This is a design study against an acetyltransferase (GNAT) family protein from Bacillales.

Target sequence, possibly one domain of the protein: MGKDPAGRVQTKSKTVNFNNADFFMVRREAVFMGFIALNWGFSTTKGQPFLRIQDLYVLPQFRKKGIAKLLVDKAIEVARQNNANRLQLNTGTNNESARSLYKTLGFEWFPEKVIYMYFLC

Starting nanobody, numbered sequentially from its first residue: QVQLQESGGGLVQPGGSLRLSCAASGRTISEYISSWFRQAPGKEREFVAVASRSGKKKFYADSVQGRFTVSRDDAKNTVYLQMNSLKPEDTAVYYCAISEFPGVGPDDEYWGQGTQVTVSS

A model of the two together, with the target as the first chain:
Amino acid sequence: MGKDPAGRVQTKSKTVNFNNADFFMVRREAVFMGFIALNWGFSTTKGQPFLRIQDLYVLPQFRKKGIAKLLVDKAIEVARQNNANRLQLNTGTNNESARSLYKTLGFEWFPEKVIYMYFLC
Amino acid sequence: QVQLQESGGGLVQPGGSLRLSCAASGRTISEYISSWFRQAPGKEREFVAVASRSGKKKFYADSVQGRFTVSRDDAKNTVYLQMNSLKPEDTAVYYCAISEFPGVGPDDEYWGQGTQVTVSS
């Protein structure tokens, strides 16, 4: 299946620090199956945009049926169409299902990098 | 130990409203994809609603679209399901769940014990 009937929702926030976001879902015959949320950033090192997967969710009854791959493939397509240099994500160290999925889809693990956050609210 | 506790169920007349609560402990709910499911006697558990980790994007089963709203209160670490215009067909045990991003498998996915909602004429 090269197409899905899901509609695309694009959310754009206008503030000093907000990102462009893109949302895609898979729906078949009015049945919601899953969604992906994407955030855009810019790589000053590469001089190109990059795309981050913010959320990826597949309903339990539709897991292991290629829905997550379909959503990630759409994200890759969007990244390529916008000349992004990479697609990236963070996941929990204990989320073995997710880590296995991303490995199978060709994502590279960067074990020497950690994330620090400074919360403003 | 992660625990989810639903509350707010009960008996209500058709056309009425209820708000279900799902209080979480052991995990910060804003870091998870939040969802609601329901199961009527003799039927399989079915999807009701899901919200992205940011809470900005929400998806609903067609049968509840426009009548139910998922939300959360991060200060109380609680997810809500506002159910309006209730119908006898909404009678079920309602379960909340949280899924670590990405929600594509059972790892780091947690389910509550359920709360009964009965809509009777």
């Amino acid at each position: 299946m090269g197409k899905d009937p899901a509609g695309r929702v694009q959310t754009k926030s206008k503030t000093v620090n907000f990102n462009n976001a893109d949302f895609f879902m898979v729906r078949r015959e009015a049945v919601f199956m899953g969604f992906i949320a994407l955030n855009w950033g810019f790589s000053t090192t590469k001089g190109q945009p990059f795309l981050r997967i913010q959320d990826l969710y597949v309903l339990p009854q539709f897991r292991k049926k290629g829905i997550a791959k379909l959503l990630v493939d759409k994200a890759i397509e969007v990244a390529r169409q916008n000349n992004a240099n990479r697609l990236q994500l963070n996941t929990g160290t204990n989320n073995e299902s997710a880590r296995s999925l991303y490995k199978t889809l060709g994502f590279e693990w960067f074990p020497e990098k950690v994330i620090y956050m400074y919360f403003l609210c | 130990q992660v625990q989810l506790q639903e509350s707010g169920g009960g008996l209500v007349q058709p056309g009425g409203s209820l708000r279900l609560s799902c209080a979480a402990s052991g995990r910060t709910i804003s870091e998870y994809i939040s969802s609601w499911f329901r199961q009527a006697p003799g039927k399989e558990r079915e999807f009701v609603a899901v919200a992205s980790r940011s809470g900005k994007k929400k998806f609903y089963a067609d049968s509840v679209q426009g009548r139910f709203t998922v939300s959360r209160d991060d200060a109380k670490n609680t997810v809500y399901l506002q159910m309006n215009s209730l119908k006898p067909e909404d009678t079920a045990v309602y379960y909340c769940a949280i899924s670590e991003f990405p929600g594509v498998g059972p790892d780091d996915e947690y389910w509550g014990q359920g709360t009964q909602v009965t809509v009777s004429s």

Both the structures and the outcomes described here were computed by prediction models, not measured, and may not reflect real binding.

The S52N and V104L candidate was thought to leave this binder just as able to bind the target. In CDR2, S52 packed on the target's F35; N52 kept that and added a hydrogen bond to the target's D55. In CDR3, V104 sat against L56 and L101 of the target, while the longer L104 reached L56, V58 and A68. Small losses elsewhere, including the binder's I33 leaving D55, may have offset the gains. The starting design remained the current lead.

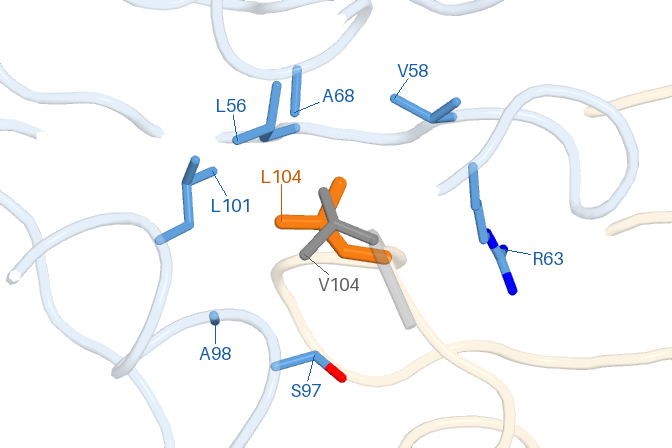
Close-up of V104L, with the old side chain gray, the new one orange, and the target's L56, V58, R63, A68, S97, A98 and L101 blue. Here and below, any dashes link polar atoms that lie close in one sampled model; the text follows the consensus of the predictions, so the two can differ.

The outcome of S35R with G103L was predicted to be a loss for engagement of the target. In CDR1, S35 had made little contact; R35 packed on the target's F35 and Y57 and formed a salt bridge with D55. In CDR3, the backbone of G103 had hydrogen-bonded to the target's L56, V58 and R63. L103 kept only the L56 bond of these, adding one to N95 and packing on L56 and Y102. The whole pose shifted, perhaps because a bulky side chain fitted poorly where glycine had none. The lead was unchanged.

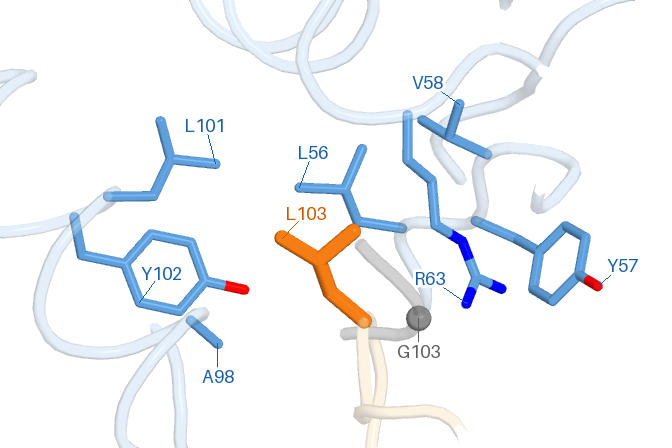
Close-up of G103L beside the target's L56, Y57, V58, R63, A98, L101 and Y102.

Swapping in V50I and D108S was expected to leave the binder an equally good one for the target. V50, in CDR2, packed on the target's F32, F35 and Y57, and I50 touched the same three. D108, in CDR3, had only grazed N95, and S108 only grazed R63. Valine and isoleucine are both greasy and similar in size, which fits the even result. Neither replacement was carried forward.

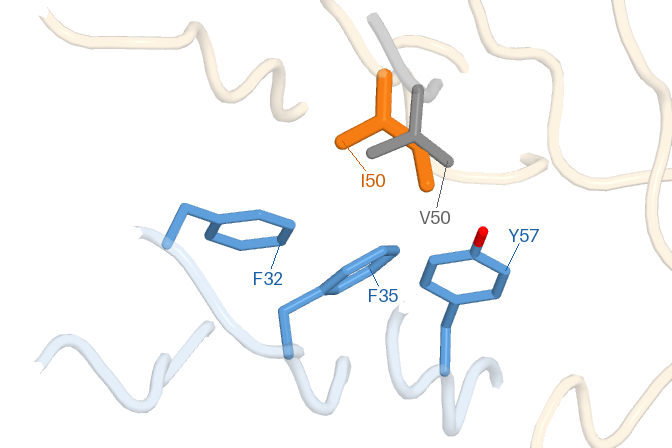
Close-up of V50I against the target's F32, F35 and Y57.

V50D with F101V was predicted to render the binder far less potent than the current lead at binding the target. V50 lay among target aromatics, and F101, in CDR3, packed across I53, Q54, D55, L56, L89 and N90 of the target, with a backbone hydrogen bond to T91. The model could not place the variant reliably, so its new contacts are unknown. A negative charge probably suits that aromatic patch badly, though the loss of F101 may have contributed. The lead stood.

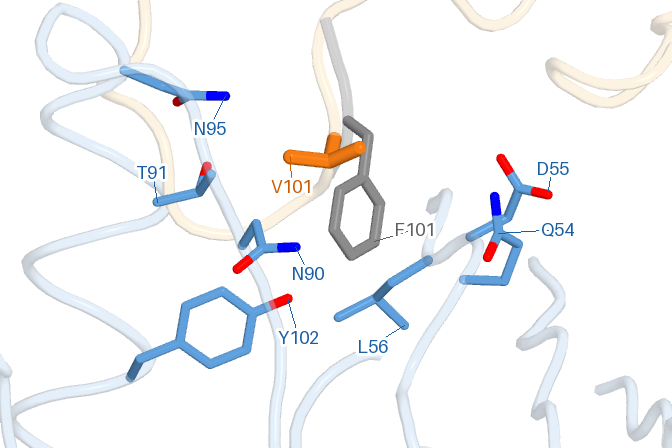
F101V laid onto the earlier design's pose, near the target's Q54, D55, L56, N90, T91, N95 and Y102.

Relative to the current lead, G103D with D107Y seemed to leave predicted complex formation with the target unaffected. Both sit in CDR3. D103 lost the backbone hydrogen bonds G103 had made to the target's L56, V58 and R63, and Y107 lost D107's hydrogen bond to S97. The binder's I33 gained contact with F35, while R53 and F101 gave up some packing. The contacts do not explain why so many losses cost so little. The lead was kept.

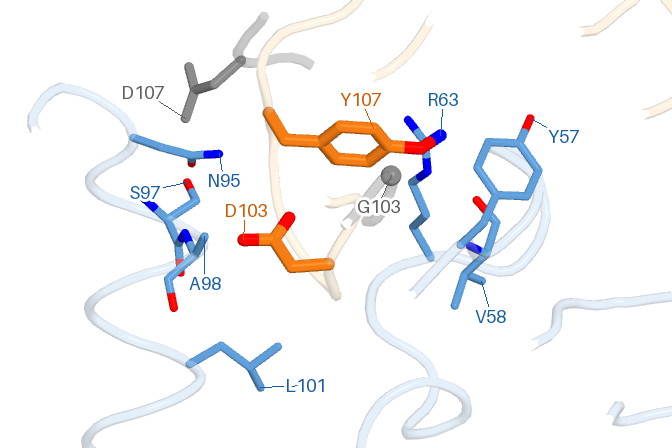
G103D and D107Y, with the old binder laid onto the new pose, near the target's Y57, V58, R63, N95, S97, A98 and L101.

The G103M and E109R candidate was thought to leave this binder far less able to bind the target. G103 supplied the backbone hydrogen bonds already described, and E109, also in CDR3, formed a salt bridge with the target's R63. No reliable pose emerged for the variant. Arginine at 109 would place like charges together, a likely problem, but M103 could also be at fault. Neither replacement was kept.

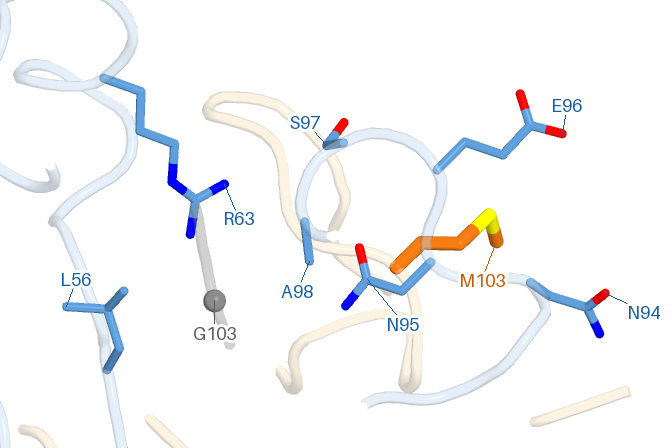
G103M laid onto the earlier design's pose, near the target's L56, R63, N94, N95, E96, S97 and A98.

The outcome of F59L with V104L was predicted to be no change for engagement of the target. F59, in CDR2, packed on the target's M25, F32 and F35; L59 held all three and added F23. L104 again reached beyond L56, touching Y57, V58 and A68 but giving up L101. Leucine is smaller than phenylalanine but still greasy, which may be enough for this surface. The lead did not change.

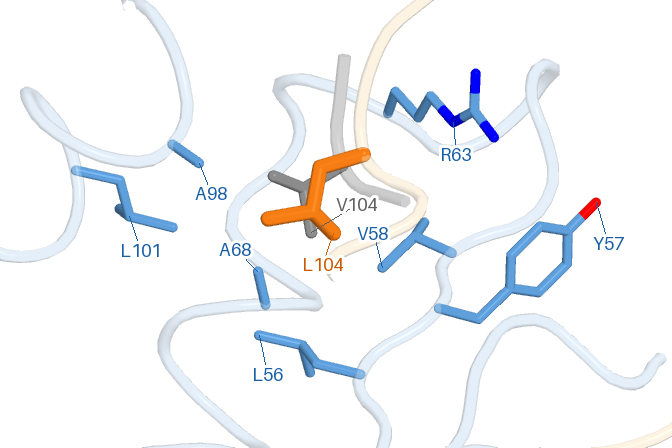
Close-up of V104L beside the target's L56, Y57, V58, R63, A68, A98 and L101.

Swapping in V50Y and K57V was expected to leave a far weaker binder of the target. V50 packed on F32, F35 and Y57 of the target, and K57, also in CDR2, lay against F23. The variant had no dependable pose, so the cause stays open. Tyrosine may simply be too large for the space valine filled. The lead held.

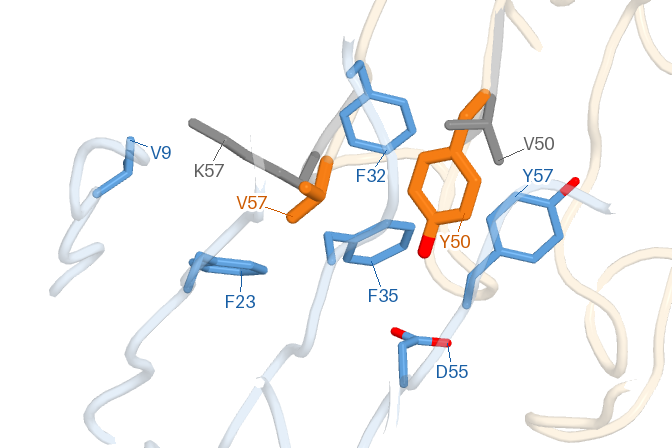
V50Y and K57V laid onto the earlier design's pose, near the target's V9, F23, F32, F35, D55 and Y57.

S52I with G103D was predicted to render the binder less potent than the current lead at binding the target. I52 packed on the target's F23 as well as F35, more than S52 had managed. D103 retained the backbone bond to L56 but lost those to V58 and R63. The pose moved, and the binder's S99 and F101 lost packing. G103D had come out even beside D107Y, so the blame cannot be assigned here. Both replacements were dropped.

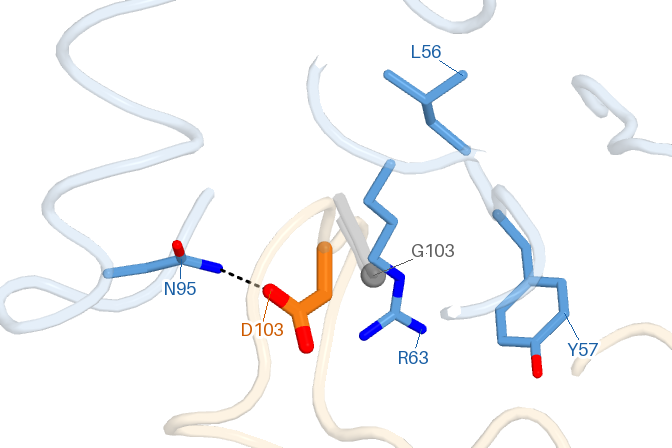
Close-up of G103D beside the target's L56, Y57, R63 and N95.

Relative to the current lead, V104L with E109R seemed to strongly disfavor predicted complex formation with the target. The model gave no trustworthy pose. V104L had been part of two even candidates, so suspicion falls on R109, which would swap E109's attraction to the target's R63 for repulsion between like charges. The lead stayed in place.

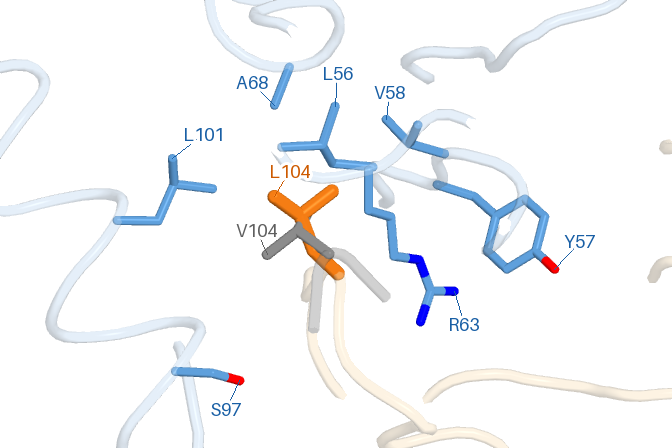
Close-up of V104L near the target's L56, Y57, V58, R63, A68, S97 and L101.

The E100P and D107E candidate was thought to leave this binder better able to bind the target. Both positions are in CDR3. E100 had brushed G92 and N95 of the target, and P100 brushed only N95. D107 had hydrogen-bonded to S97, whereas E107 showed no steady contact in this prediction. The contacts therefore do not account for the gain, and the two replacements were not separated. Both were carried forward, making this the current lead.

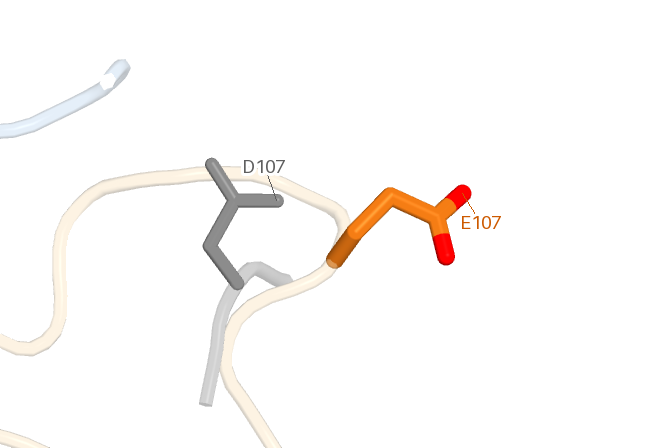
D107E, with the old binder laid onto the new pose and no target residue close enough to be drawn.

The outcome of V50R with P102V was predicted to be a large loss for engagement of the target. V50 still packed on F32, F35 and Y57, and P102, in CDR3, on the target's L56, A98 and Y102. The variant's pose was unreliable. A charged arginine probably sits poorly among those aromatics, though V102 was changed alongside it. The lead kept P100 and E107 without these additions.

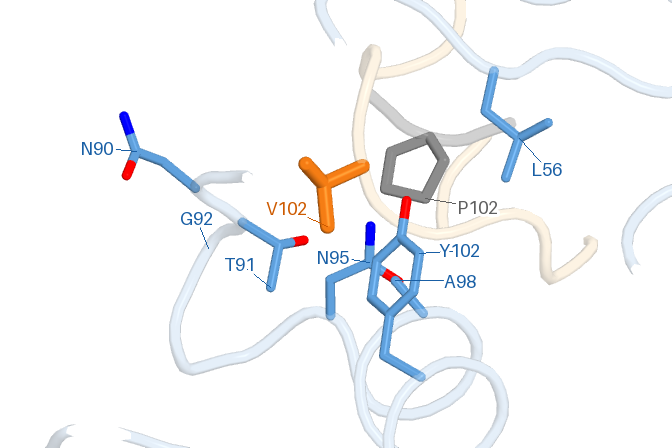
P102V laid onto the earlier design's pose, near the target's L56, N90, T91, G92, N95, A98 and Y102.

Swapping in K57I and E109F was expected to leave a weaker binder of the target. I57 still packed on F23. F109 replaced the salt bridge to the target's R63 with packing on Y57, P60 and R63. S99 gained a hydrogen bond to R63, while F101 lost its backbone bond to T91. Losing the charge pair may have outweighed the added greasy contact. The lead was retained.

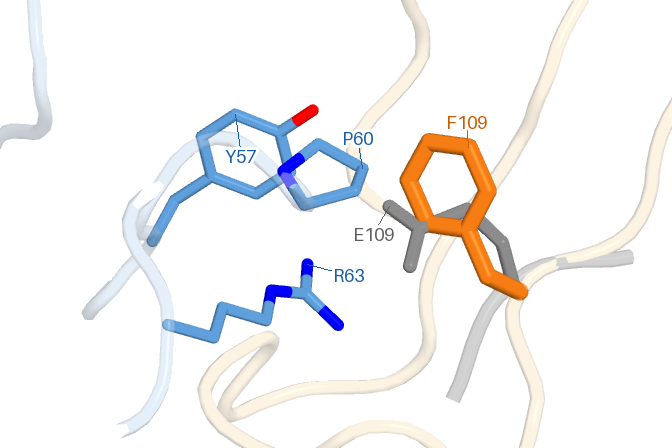
Close-up of E109F beside the target's Y57, P60 and R63.

V50I with S52N was predicted to render the binder less potent than the current lead at binding the target. I50 kept every contact of V50, and N52 added packing and a hydrogen bond to the target's D55. Against that, I33 lost D55 and F101 lost its backbone bond to T91. Each replacement had appeared in an even pair before, and the contacts only partly explain this drop. Neither was adopted.

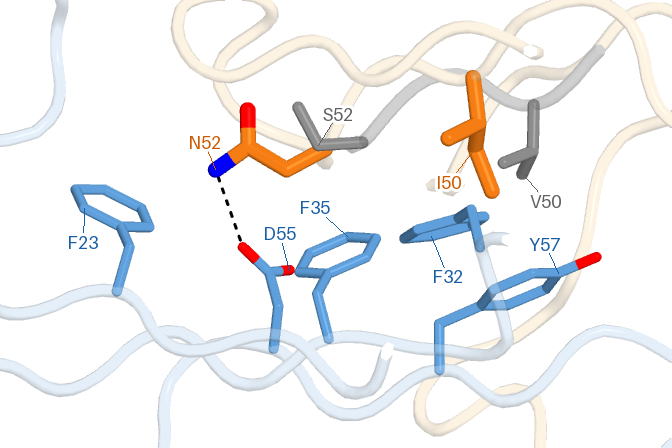
Close-up of V50I and S52N beside the target's F23, F32, F35, D55 and Y57.

Relative to the current lead, I33L with V50F seemed to strongly disfavor predicted complex formation with the target. L33, in CDR1, kept I33's packing on D55 and Y57 and added F35. F50 lost F32, and the binder's D62 lost A30. Phenylalanine may be too bulky at position 50, although L33 cannot be cleared. The lead remained.

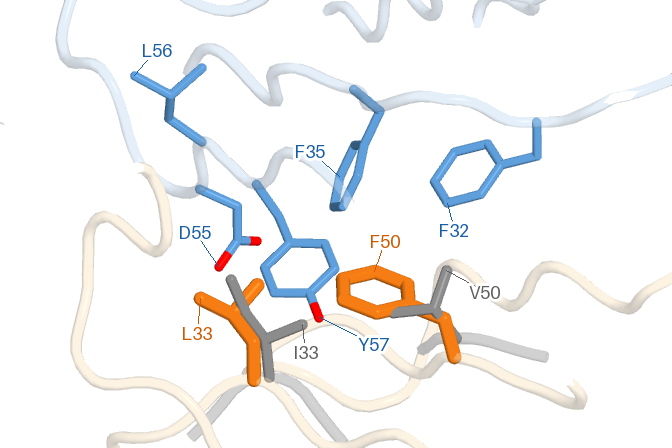
Close-up of I33L and V50F beside the target's F32, F35, D55, L56 and Y57.

The V50D and R53M candidate was thought to leave this binder far less able to bind the target. R53, in CDR2, held the target's D55 through a salt bridge and a backbone hydrogen bond, and its side chain hydrogen-bonded to the backbone of Q54. No reliable pose was found. D50 would put charge among aromatics and M53 would remove the charge pair, so either could be responsible. The lead was untouched.

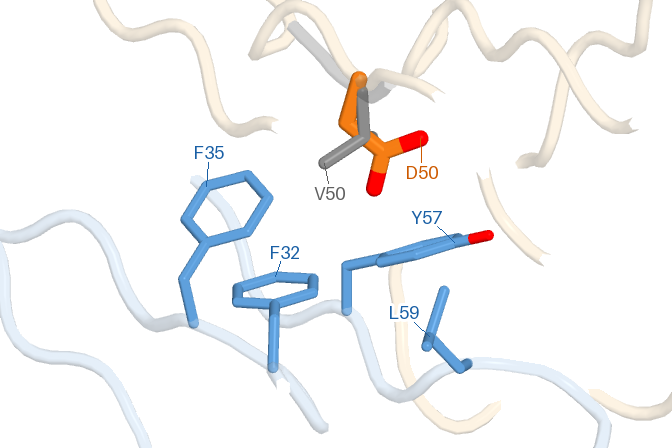
V50D laid onto the earlier design's pose, near the target's F32, F35, Y57 and L59.

The outcome of F101P with P102A was predicted to be a large improvement for engagement of the target. P101 gave up F101's broad packing and its backbone bonds to T91 and N95, but gained a backbone-to-backbone bond with L56. A102 lost P102's packing and made a backbone bond to N95. Nearby, I33 gained F35, and V104 gained S97 and A98. These contacts do not explain the size of the gain, nor show which replacement mattered. Both joined P100 and E107 in the current lead.

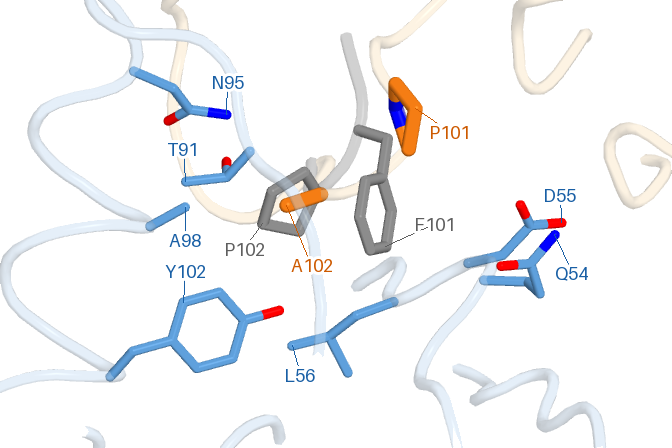
Close-up of F101P and P102A beside the target's Q54, D55, L56, T91, N95, A98 and Y102.

Swapping in R53T and E109W was expected to leave a weaker binder of the target. T53 kept a backbone bond to D55 and added a side-chain one, but lost the salt bridge and the bond to Q54. W109 packed on Y57 and P60 in place of E109's salt bridge with R63. Removing two charge pairs is a plausible reason. The lead stood.

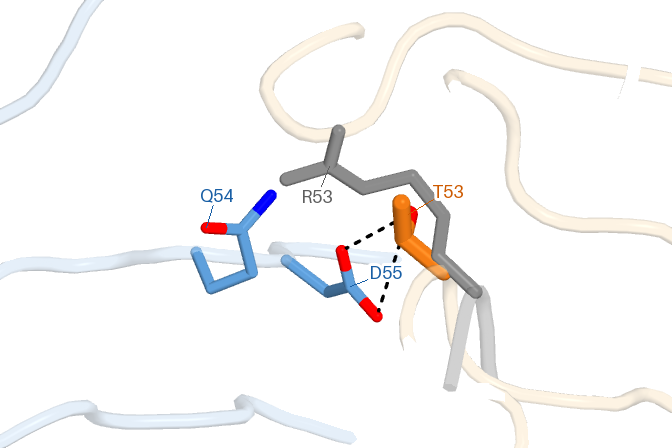
Close-up of R53T beside the target's Q54 and D55.

The overall best was therefore the lead carrying E100P, F101P, P102A and D107E, predicted to be far better than the starting design.

Final design: QVQLQESGGGLVQPGGSLRLSCAASGRTISEYISSWFRQAPGKEREFVAVASRSGKKKFYADSVQGRFTVSRDDAKNTVYLQMNSLKPEDTAVYYCAISPPAGVGPEDEYWGQGTQVTVSS

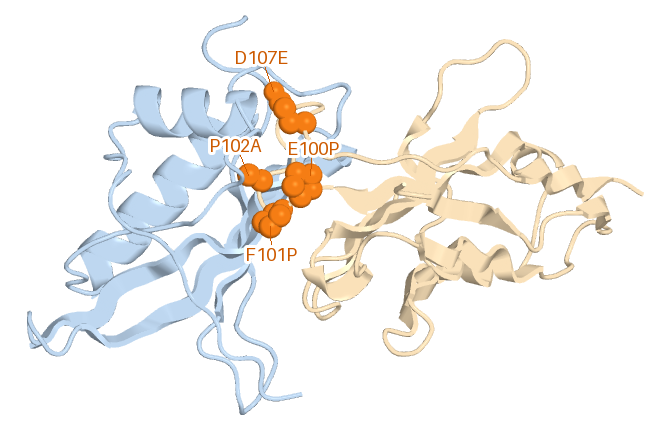
The whole final complex, with the target pale blue, the binder pale orange, and the side chains that differ from the start shown as orange spheres.

The predictions favor a binder that meets this target's aromatic patch, F23, F32, F35 and Y57, with compact greasy side chains. V50 is central: isoleucine was tolerated at best, while aspartate, arginine, tyrosine and phenylalanine all appeared in sharply worse pairs. Position 59 accepted leucine or phenylalanine. Around the patch, charge should be matched: R53 to the target's D55, and E109 to its R63. Every candidate that replaced either residue fell, most heavily with arginine at 109, although each also carried a second replacement.

In CDR3, G103 is best left alone, since its backbone bonds three target residues; aspartate there came out even once, but no replacement helped. Leucine at 104 brought more contact without predicted benefit. Proline at 101 with alanine at 102 was strongly favored as a pair, as was, more modestly, proline at 100 with glutamate at 107, which in the final model contacts the target's N94, N95 and S97. Things to avoid are charge or large rings at position 50, a positive charge facing R63, and the assumption that more contacts mean a better design.